Client: The target is Xfasm12_1748, a UPF0102 protein from Xylella fastidiosa, and the site is a helical stretch with the loops around it.

The target sequence is: MLNRRDCGAAVEVAARRHLERAGLRWLASNVCFRGGELDLVMYDVMSVVFVEVRYRQQESHGSAAQSVDRRKRRKLVMAAQLFLQRHPFLAQVPCRFDVVEGAGRPLQLHWIRDAFRLDDC

The starting design, a minibinder of 85 residues, is: MTFGDRLFARYGPRASPSLRAKLREYDLLDISLGILYRVRRESREEDGDEEMVEMAAELIARIKAEMDALLAEIRRDLRREGLAA

Predicted structure:
Amino acid sequence: MLNRRDCGAAVEVAARRHLERAGLRWLASNVCFRGGELDLVMYDVMSVVFVEVRYRQQESHGSAAQSVDRRKRRKLVMAAQLFLQRHPFLAQVPCRFDVVEGAGRPLQLHWIRDAFRLDDC
Amino acid sequence: MTFGDRLFARYGPRASPSLRAKLREYDLLDISLGILYRVRRESREEDGDEEMVEMAAELIARIKAEMDALLAEIRRDLRREGLAA
Repeated sequence: MLNRRDCGAAVEVAARRHLERAGLRWLASNVCFRGGELDLVMYDVMSVVFVEVRYRQQESHGSAAQSVDRRKRRKLVMAAQLFLQRHPFLAQVPCRFDVVEGAGRPLQLHWIRDAFRLDDC
Repeated sequence: MTFGDRLFARYGPRASPSLRAKLREYDLLDISLGILYRVRRESREEDGDEEMVEMAAELIARIKAEMDALLAEIRRDLRREGLAA
């Protein structure tokens, strides 16, 4: 809720719309678990896609997909496992983790497909 | 190769569709369990993250209980279908 209170929510809405225009179907947003949160959960025809949405105020510095650190990745993997346990039919299809990074004014989105996998801790 | 994977490979081809589904479910739970063990270990050793360790342990326990119950069902179905001694 920090810096994300205003611009983070707007970036998440923009990310969702970007992914929907690419053909993904929305399943859930801001799914909260103890110790973690899934920003977006989308469905590709062939997979469940967990999407981490990030915003940088400056395009030249900050977090890229490769900078999702190991601790954050473990939290996301845990949250994904909890989500899938609550949705057993979705657990039977492949899943992946994508990152959508927003930056700049006007907002530019960069979609990194398959940024990491469940066993990528 | 996990125990669940070996179990599915051994009995899946001859099993009824219902038993095959249980074997597949068991295999998927076993894979999830392995991932959670790794998450718990690394959370403890790299981060000292007691909350994540506890959460992983809780989910591990739930999955183990589900796997135990499912394995009992699988063993009964194997006997009913004449696939095990």

What does the site offer?

Consultant: The target's helical stretch runs from basic Arg70, Arg71, Arg74 and Lys75 through Val77, Met78, Gln81 and Leu82 to Gln85. Its loops add Arg34, Gln92, Val93, Pro94 and Leu118, among others. Every structure and binding effect discussed here is predicted, and none is measured.

Client: The first trial changes binder methionine 55 to glutamate, in helix 3. What happens?

Consultant: The predicted effect is negative. A flexible hydrophobic side chain becomes charged, but neither design can be placed reliably on the target, so there are no contacts to compare. The start remains the parent sequence, meaning the best so far and the basis for the next replacement.

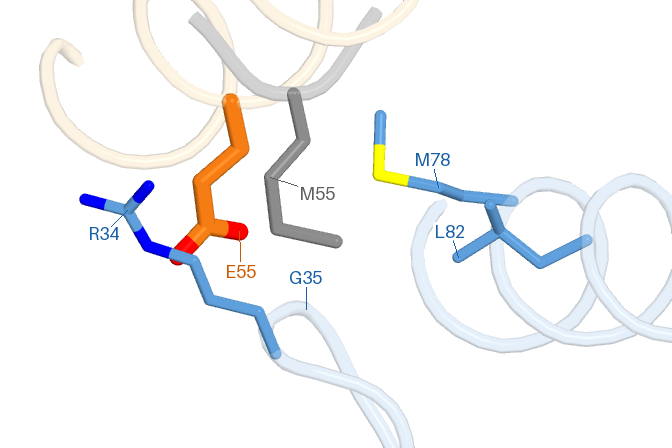
Binder methionine 55 to glutamate, with the old side chain gray, the new one orange, and target Arg34, Gly35, Met78 and Leu82 blue. Each close-up shows one of several predicted models, with close polar atoms joined by dashes; the description keeps to bonds found in a majority of the models.

Client: What about methionine 55 to glutamine?

Consultant: Predicted binding is reduced here too, and the placement stays uncertain. Since glutamine is neutral, the two results suggest that losing methionine's hydrophobic character is the shared problem.

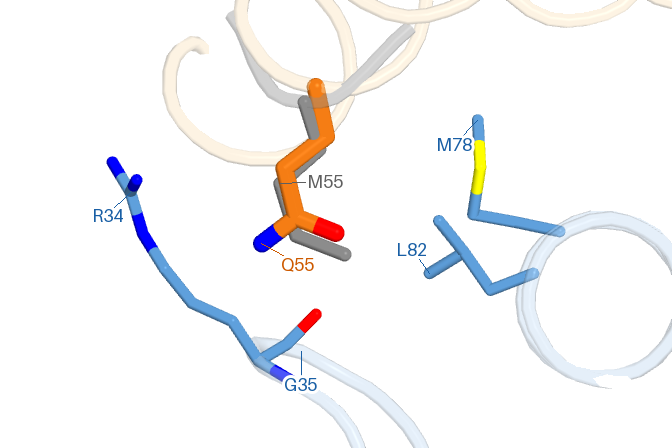
Binder methionine 55 to glutamine, with target Arg34, Gly35, Met78 and Leu82.

Client: And serine 43 to glutamine, in the binder's helix 2?

Consultant: This is expected to be a weaker binder than the parent sequence. The side chain grows longer and stays polar, but without a dependable complex the cause is unclear.

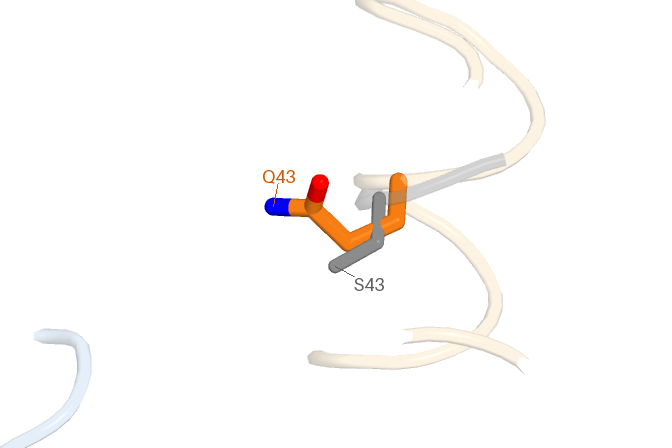
Binder serine 43 to glutamine, with the old binder overlaid on the new pose and no target residue close enough to draw.

Client: How does glutamate 58 to glutamine fare, in helix 3?

Consultant: Predicted affinity is lower. The binder loses a negative charge while keeping nearly the same shape, though neither model is firm enough to identify a lost interaction.

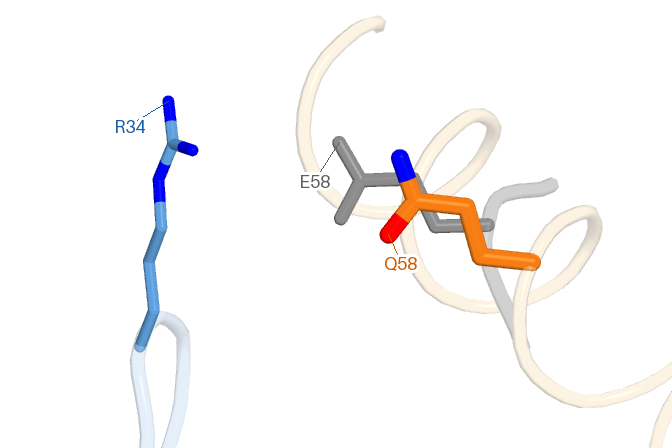
Binder glutamate 58 to glutamine, with target Arg34.

Client: What does aspartate 47 to glycine do, in helix 2?

Consultant: It is predicted to impair binding. Glycine removes a charge and tends to loosen helices. Either could matter, but the binder's position is still unresolved.

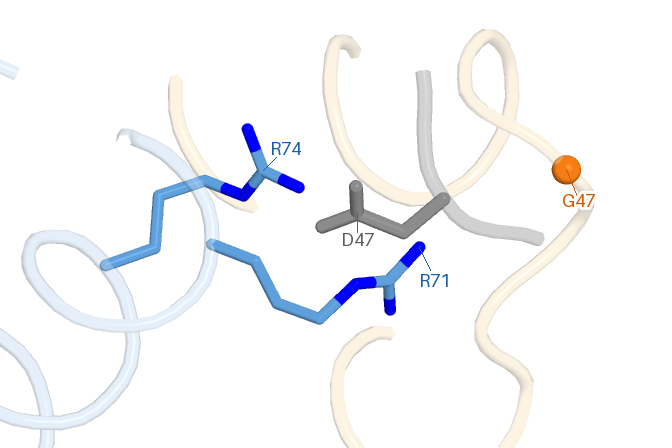
Binder aspartate 47 to glycine, with target Arg71 and Arg74.

Client: And methionine 52 to phenylalanine, in helix 3?

Consultant: The predicted effect is negative. A rigid aromatic ring may fit less easily than a flexible chain, although there are no trustworthy contacts to confirm that.

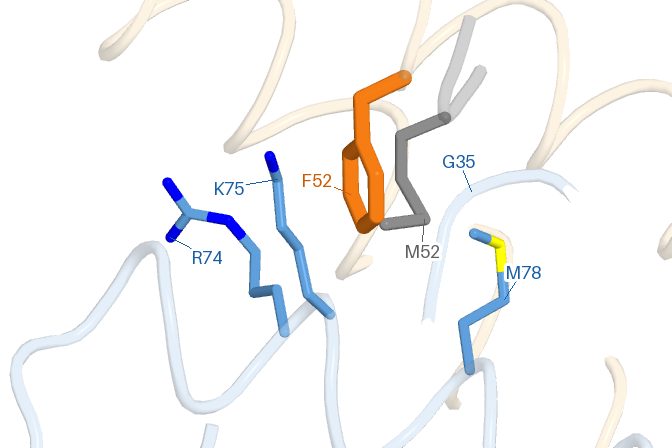
Binder methionine 52 to phenylalanine, with target Gly35, Arg74, Lys75 and Met78.

Client: What about isoleucine 63 to histidine, in the same helix?

Consultant: Predicted binding is reduced, so the start is still the parent sequence. A branched hydrocarbon gives way to a polar ring, and how either design meets the target remains uncertain.

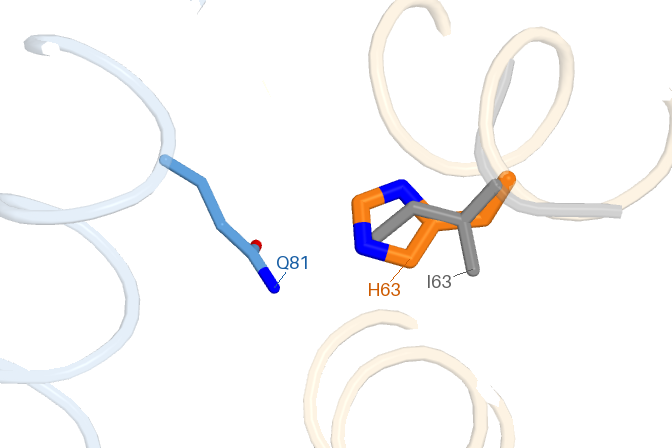
Binder isoleucine 63 to histidine, with target Gln81 and the old binder overlaid on the new pose.

Client: How does glutamate 66 to glutamine fare, also in helix 3?

Consultant: Predicted affinity is far higher, and this becomes the parent sequence. The binder now has a well-defined position, in which its Gln66 hydrogen bonds to target Gln85. An amide can both donate and accept hydrogen bonds, whereas a carboxylate only accepts them. That versatility, or the removal of the charge, may suit this neutral polar patch.

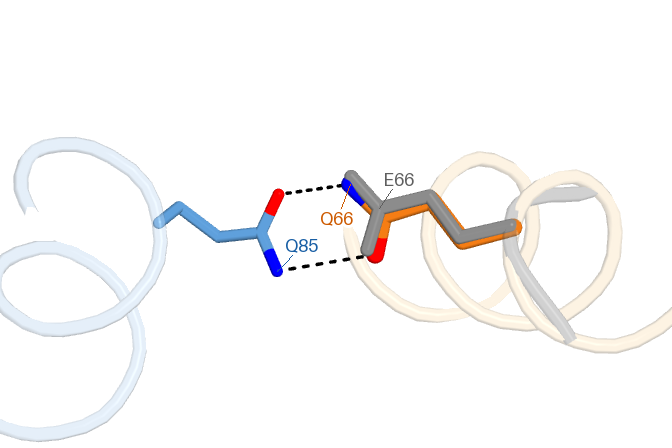
Binder glutamate 66 to glutamine, with target Gln85 and the old binder overlaid on the new pose.

Client: With that carried forward, what does isoleucine 63 to threonine do?

Consultant: It is predicted to impair binding. Binder Ile63 only grazes target Gln81 and Gln85, while in the variant both Thr63 and binder Arg62 hydrogen bond to Gln85. However, binder Gln66 loses its bond to that residue, and binder Leu28 loses contact with target Val93. The new bonds apparently do not repay those losses. As histidine also fares worse, isoleucine may help support the binder's fold.

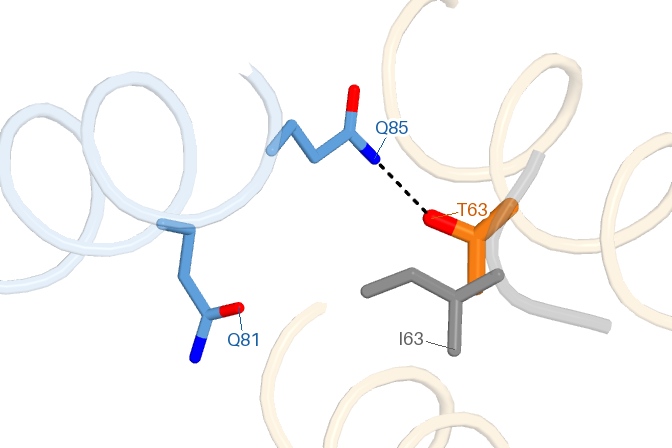
Binder isoleucine 63 to threonine, with target Gln81 and Gln85.

Client: And leucine 29 to lysine, in helix 2?

Consultant: Predicted binding is improved, and Lys29 joins Gln66 in the parent sequence. The leucine has no lasting contact with the target, and the lysine merely brushes target Gln85, so contacts explain little. A charged side chain may simply be more comfortable here, if the position is exposed to water.

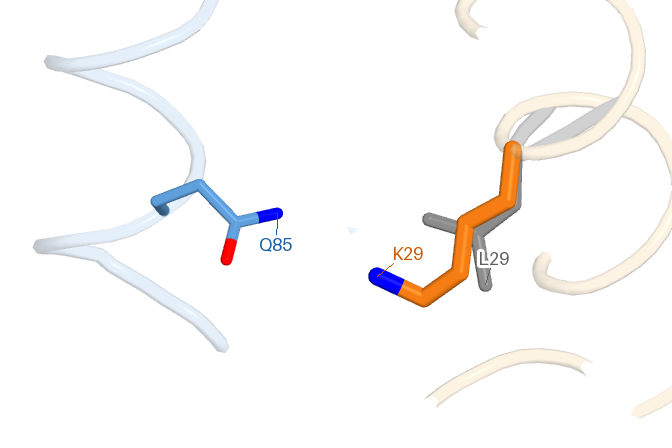
Binder leucine 29 to lysine, with target Gln85.

Client: What about glutamate 58 to aspartate, in helix 3?

Consultant: Predicted binding is essentially unchanged, so the binder keeps Glu58. It forms a salt bridge with target Arg34, whereas the shorter aspartate makes no persistent contact. The bridge therefore seems dispensable. Given the glutamine result, the charge itself might matter, although that trial has a different parent sequence.

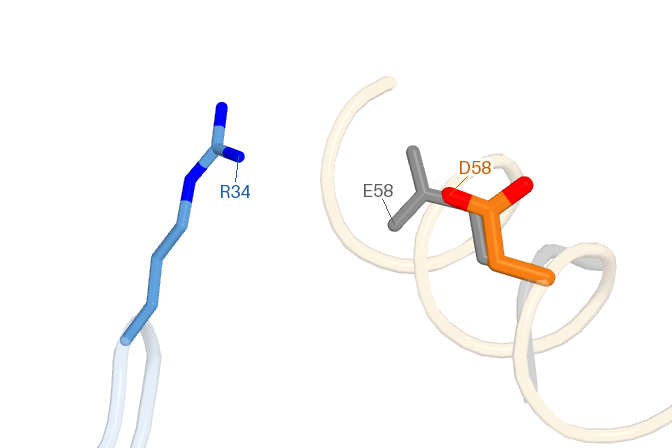
Binder glutamate 58 to aspartate, with target Arg34.

Client: How does serine 32 to histidine fare, in helix 2?

Consultant: The predicted effect is about neutral, and serine stays. Its hydrogen bond to target Gln81 gives way to a ring resting against that residue. Binder Val39 gains contact with target Met78, while binder Leu36 and Leu59 lose touch with target Met78 and Leu82, respectively. These exchanges may roughly cancel.

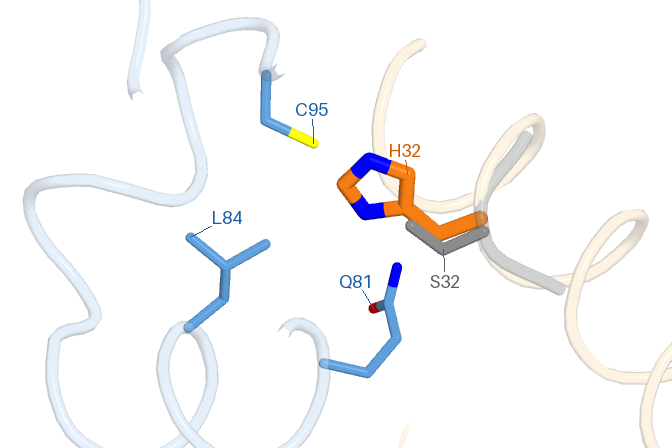
Binder serine 32 to histidine, with target Gln81, Leu84 and Cys95.

Client: And aspartate 49 to glutamate, in the loop between helices 2 and 3?

Consultant: Predicted affinity is about the same, so the replacement is not kept. Aspartate pairs with target Arg71, and the longer glutamate reaches Arg74 as well. Binder Ser43 also gains a hydrogen bond to Arg74, but binder Asp47 loses its contacts with both arginines. The target's basic patch seems just to trade partners.

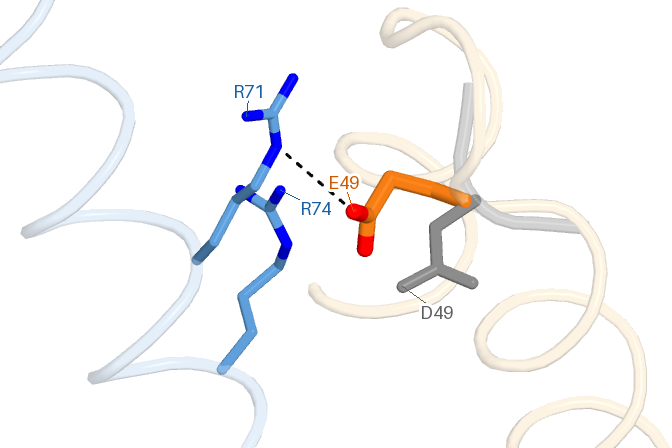
Binder aspartate 49 to glutamate, with target Arg71 and Arg74.

Client: What does leucine 28 to methionine do, in helix 2?

Consultant: The variant is expected to be a weaker binder, and leucine stays. Binder Leu28 nestles against target Gln92, Val93 and Pro94, but methionine retains only Gln92. Binder Val39 also loses contact with target Arg74. Both side chains are hydrophobic, so leucine's branched shape probably fits this loop better.

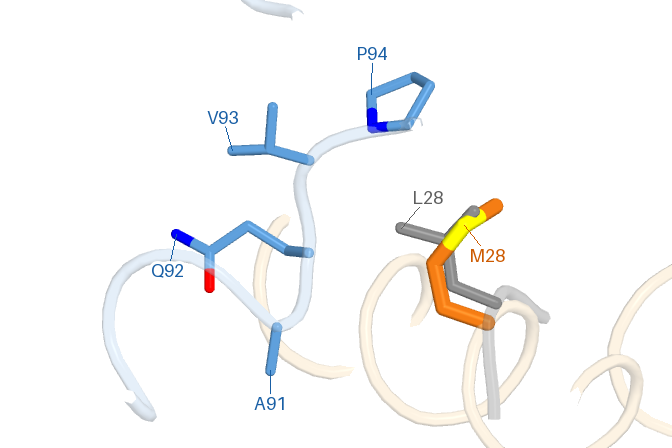
Binder leucine 28 to methionine, with target Ala91, Gln92, Val93 and Pro94.

Client: What about isoleucine 35 to alanine, in the same helix?

Consultant: The predicted effect is positive, and Ala35 enters the parent sequence. Both side chains lie against target Leu118. With alanine, binder Ile31 also meets Leu118, binder Arg38 hydrogen bonds to its backbone, and binder Val39 reaches target Val77. In exchange, binder Leu36 loses target Met78, and binder Asp49 loses its salt bridge to target Arg71. The smaller side chain plausibly lets its neighbors settle closer to Leu118.

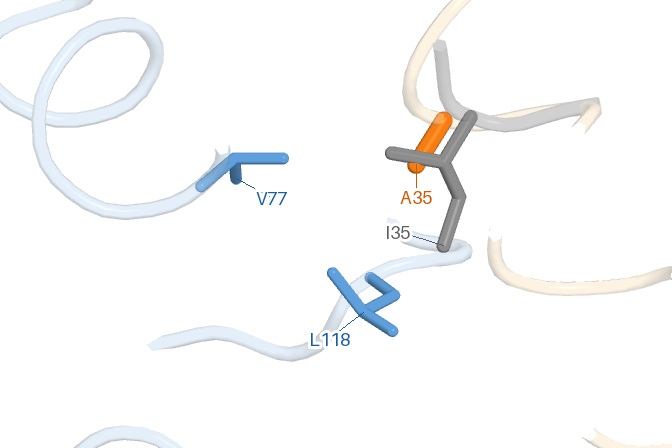
Binder isoleucine 35 to alanine, with target Val77 and Leu118.

Client: From there, how does aspartate 49 to histidine fare?

Consultant: Predicted binding is practically unchanged, and aspartate stays. It now only skims target Arg71, whereas histidine leans against it. Binder Asp47 loses its contact with Arg71 and its salt bridge to target Arg74. As with glutamate, a gain in this loop appears to be offset nearby.

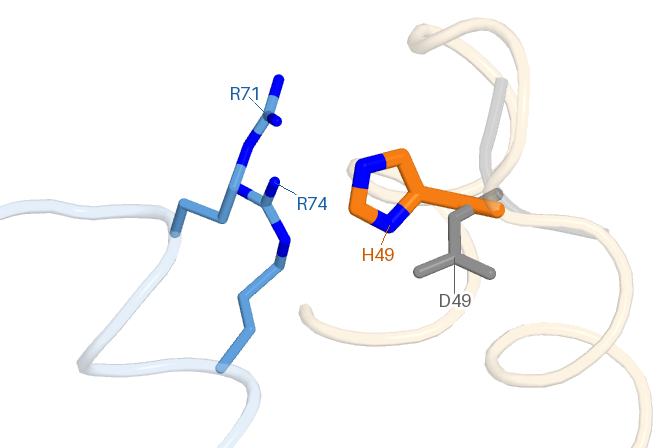
Binder aspartate 49 to histidine, with target Arg71 and Arg74.

Client: And glutamate 54 to valine, in helix 3?

Consultant: Predicted affinity stays about level, so the parent sequence stands. Neither side chain engages the target consistently, which may be why such different chemistry is tolerated.

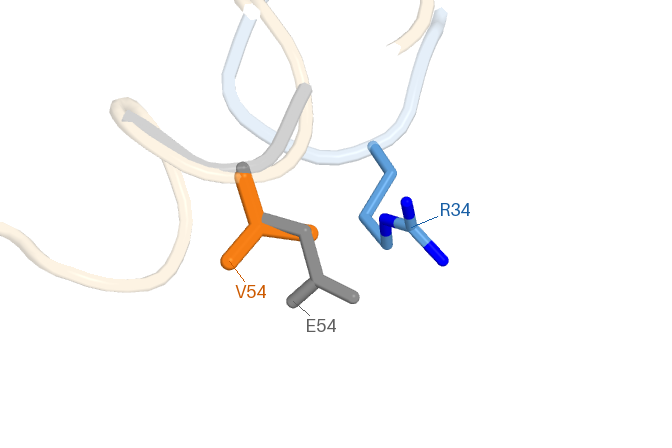
Binder glutamate 54 to valine, with target Arg34.

Client: What does glutamate 46 to aspartate do, in helix 2?

Consultant: The predicted effect is roughly neutral, and glutamate is retained. Either acid forms salt bridges with target Arg70 and Arg74, although binder Asp47 loses contact with target Arg71 in the variant. The flexible arginines can probably adjust to the shorter reach.

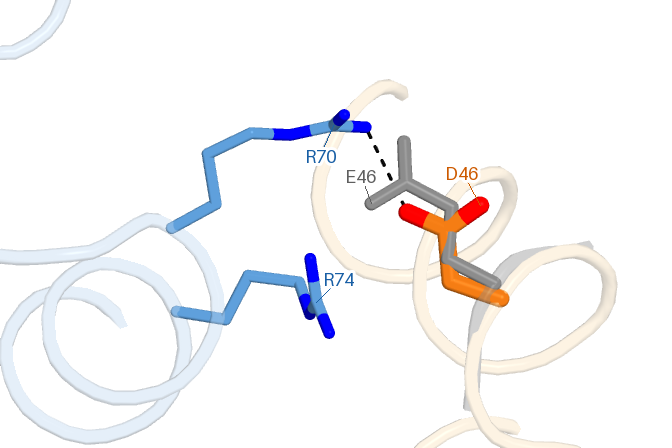
Binder glutamate 46 to aspartate, with target Arg70 and Arg74.

Client: What about valine 39 to leucine, also in helix 2?

Consultant: Predicted binding is much the same, so valine stays. Both sit against target Arg74, Val77 and Met78, suggesting room for either size. A new contact between binder Met52 and target Gly35 brings no clear benefit.

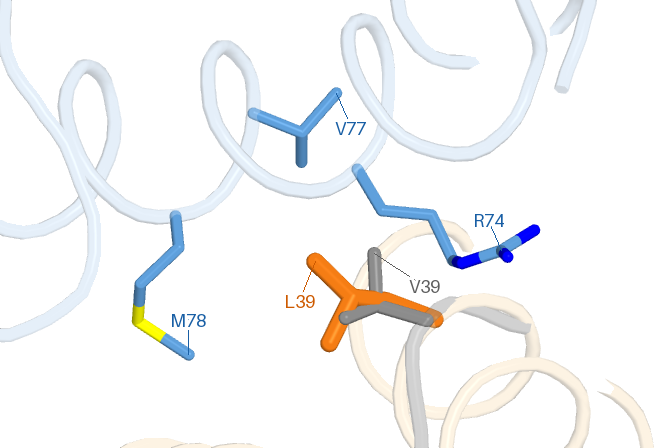
Binder valine 39 to leucine, with target Arg74, Val77 and Met78.

Client: Which design ranks best overall?

Consultant: The one combining glutamate 66 to glutamine, leucine 29 to lysine and isoleucine 35 to alanine. It is expected to be a far stronger binder than the start, and its interface is modelled with confidence.

Its sequence is: MTFGDRLFARYGPRASPSLRAKLREYDLKDISLGALYRVRRESREEDGDEEMVEMAAELIARIKAQMDALLAEIRRDLRREGLAA

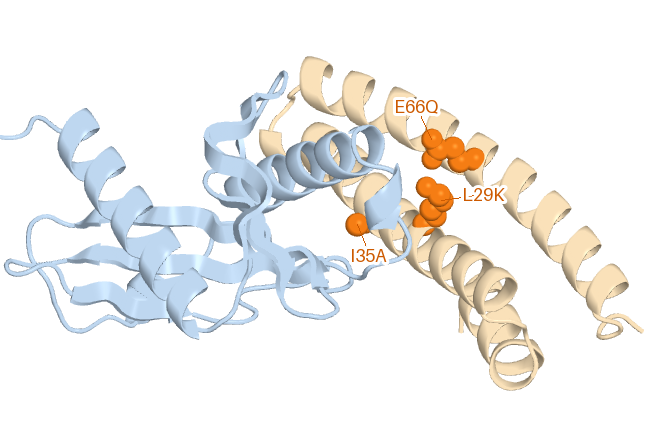
The whole final complex, with the target pale blue, the binder pale orange, and side chains that differ from the start as orange spheres.

Client: So what does this target want from a binder?

Consultant: The predictions favor an interface carried by binder helices 2 and 3, with a hydrophobic center. Binder Val39, Met52, Met55 and Leu59 gather around target Met78. Branched binder Leu28 fits the target loop from Gln92 to Pro94, while small Ala35 seems to let binder Ile31 and Arg38 reach target Leu118.

Opposite the target's glutamines, they favor neutral polar partners: above all binder Gln66 for target Gln85, with serine or histidine at binder position 32 for target Gln81. Lysine is preferred to leucine at binder position 29. Acids face the arginines, with binder Glu42, Glu46 and Asp47 at the target's Arg70, Arg71 and Arg74 patch, and binder Glu51 at target Arg34, though positions 42 and 51 are untested.

On the binder, the predictions argue against methionine at 28 and polar side chains at 63. Without a structural explanation, they also disfavor polar side chains at 55, phenylalanine at 52, glycine at 47 and glutamine at 43 or 58. A new contact at the replaced position offers little predicted benefit when it merely displaces a neighbor's.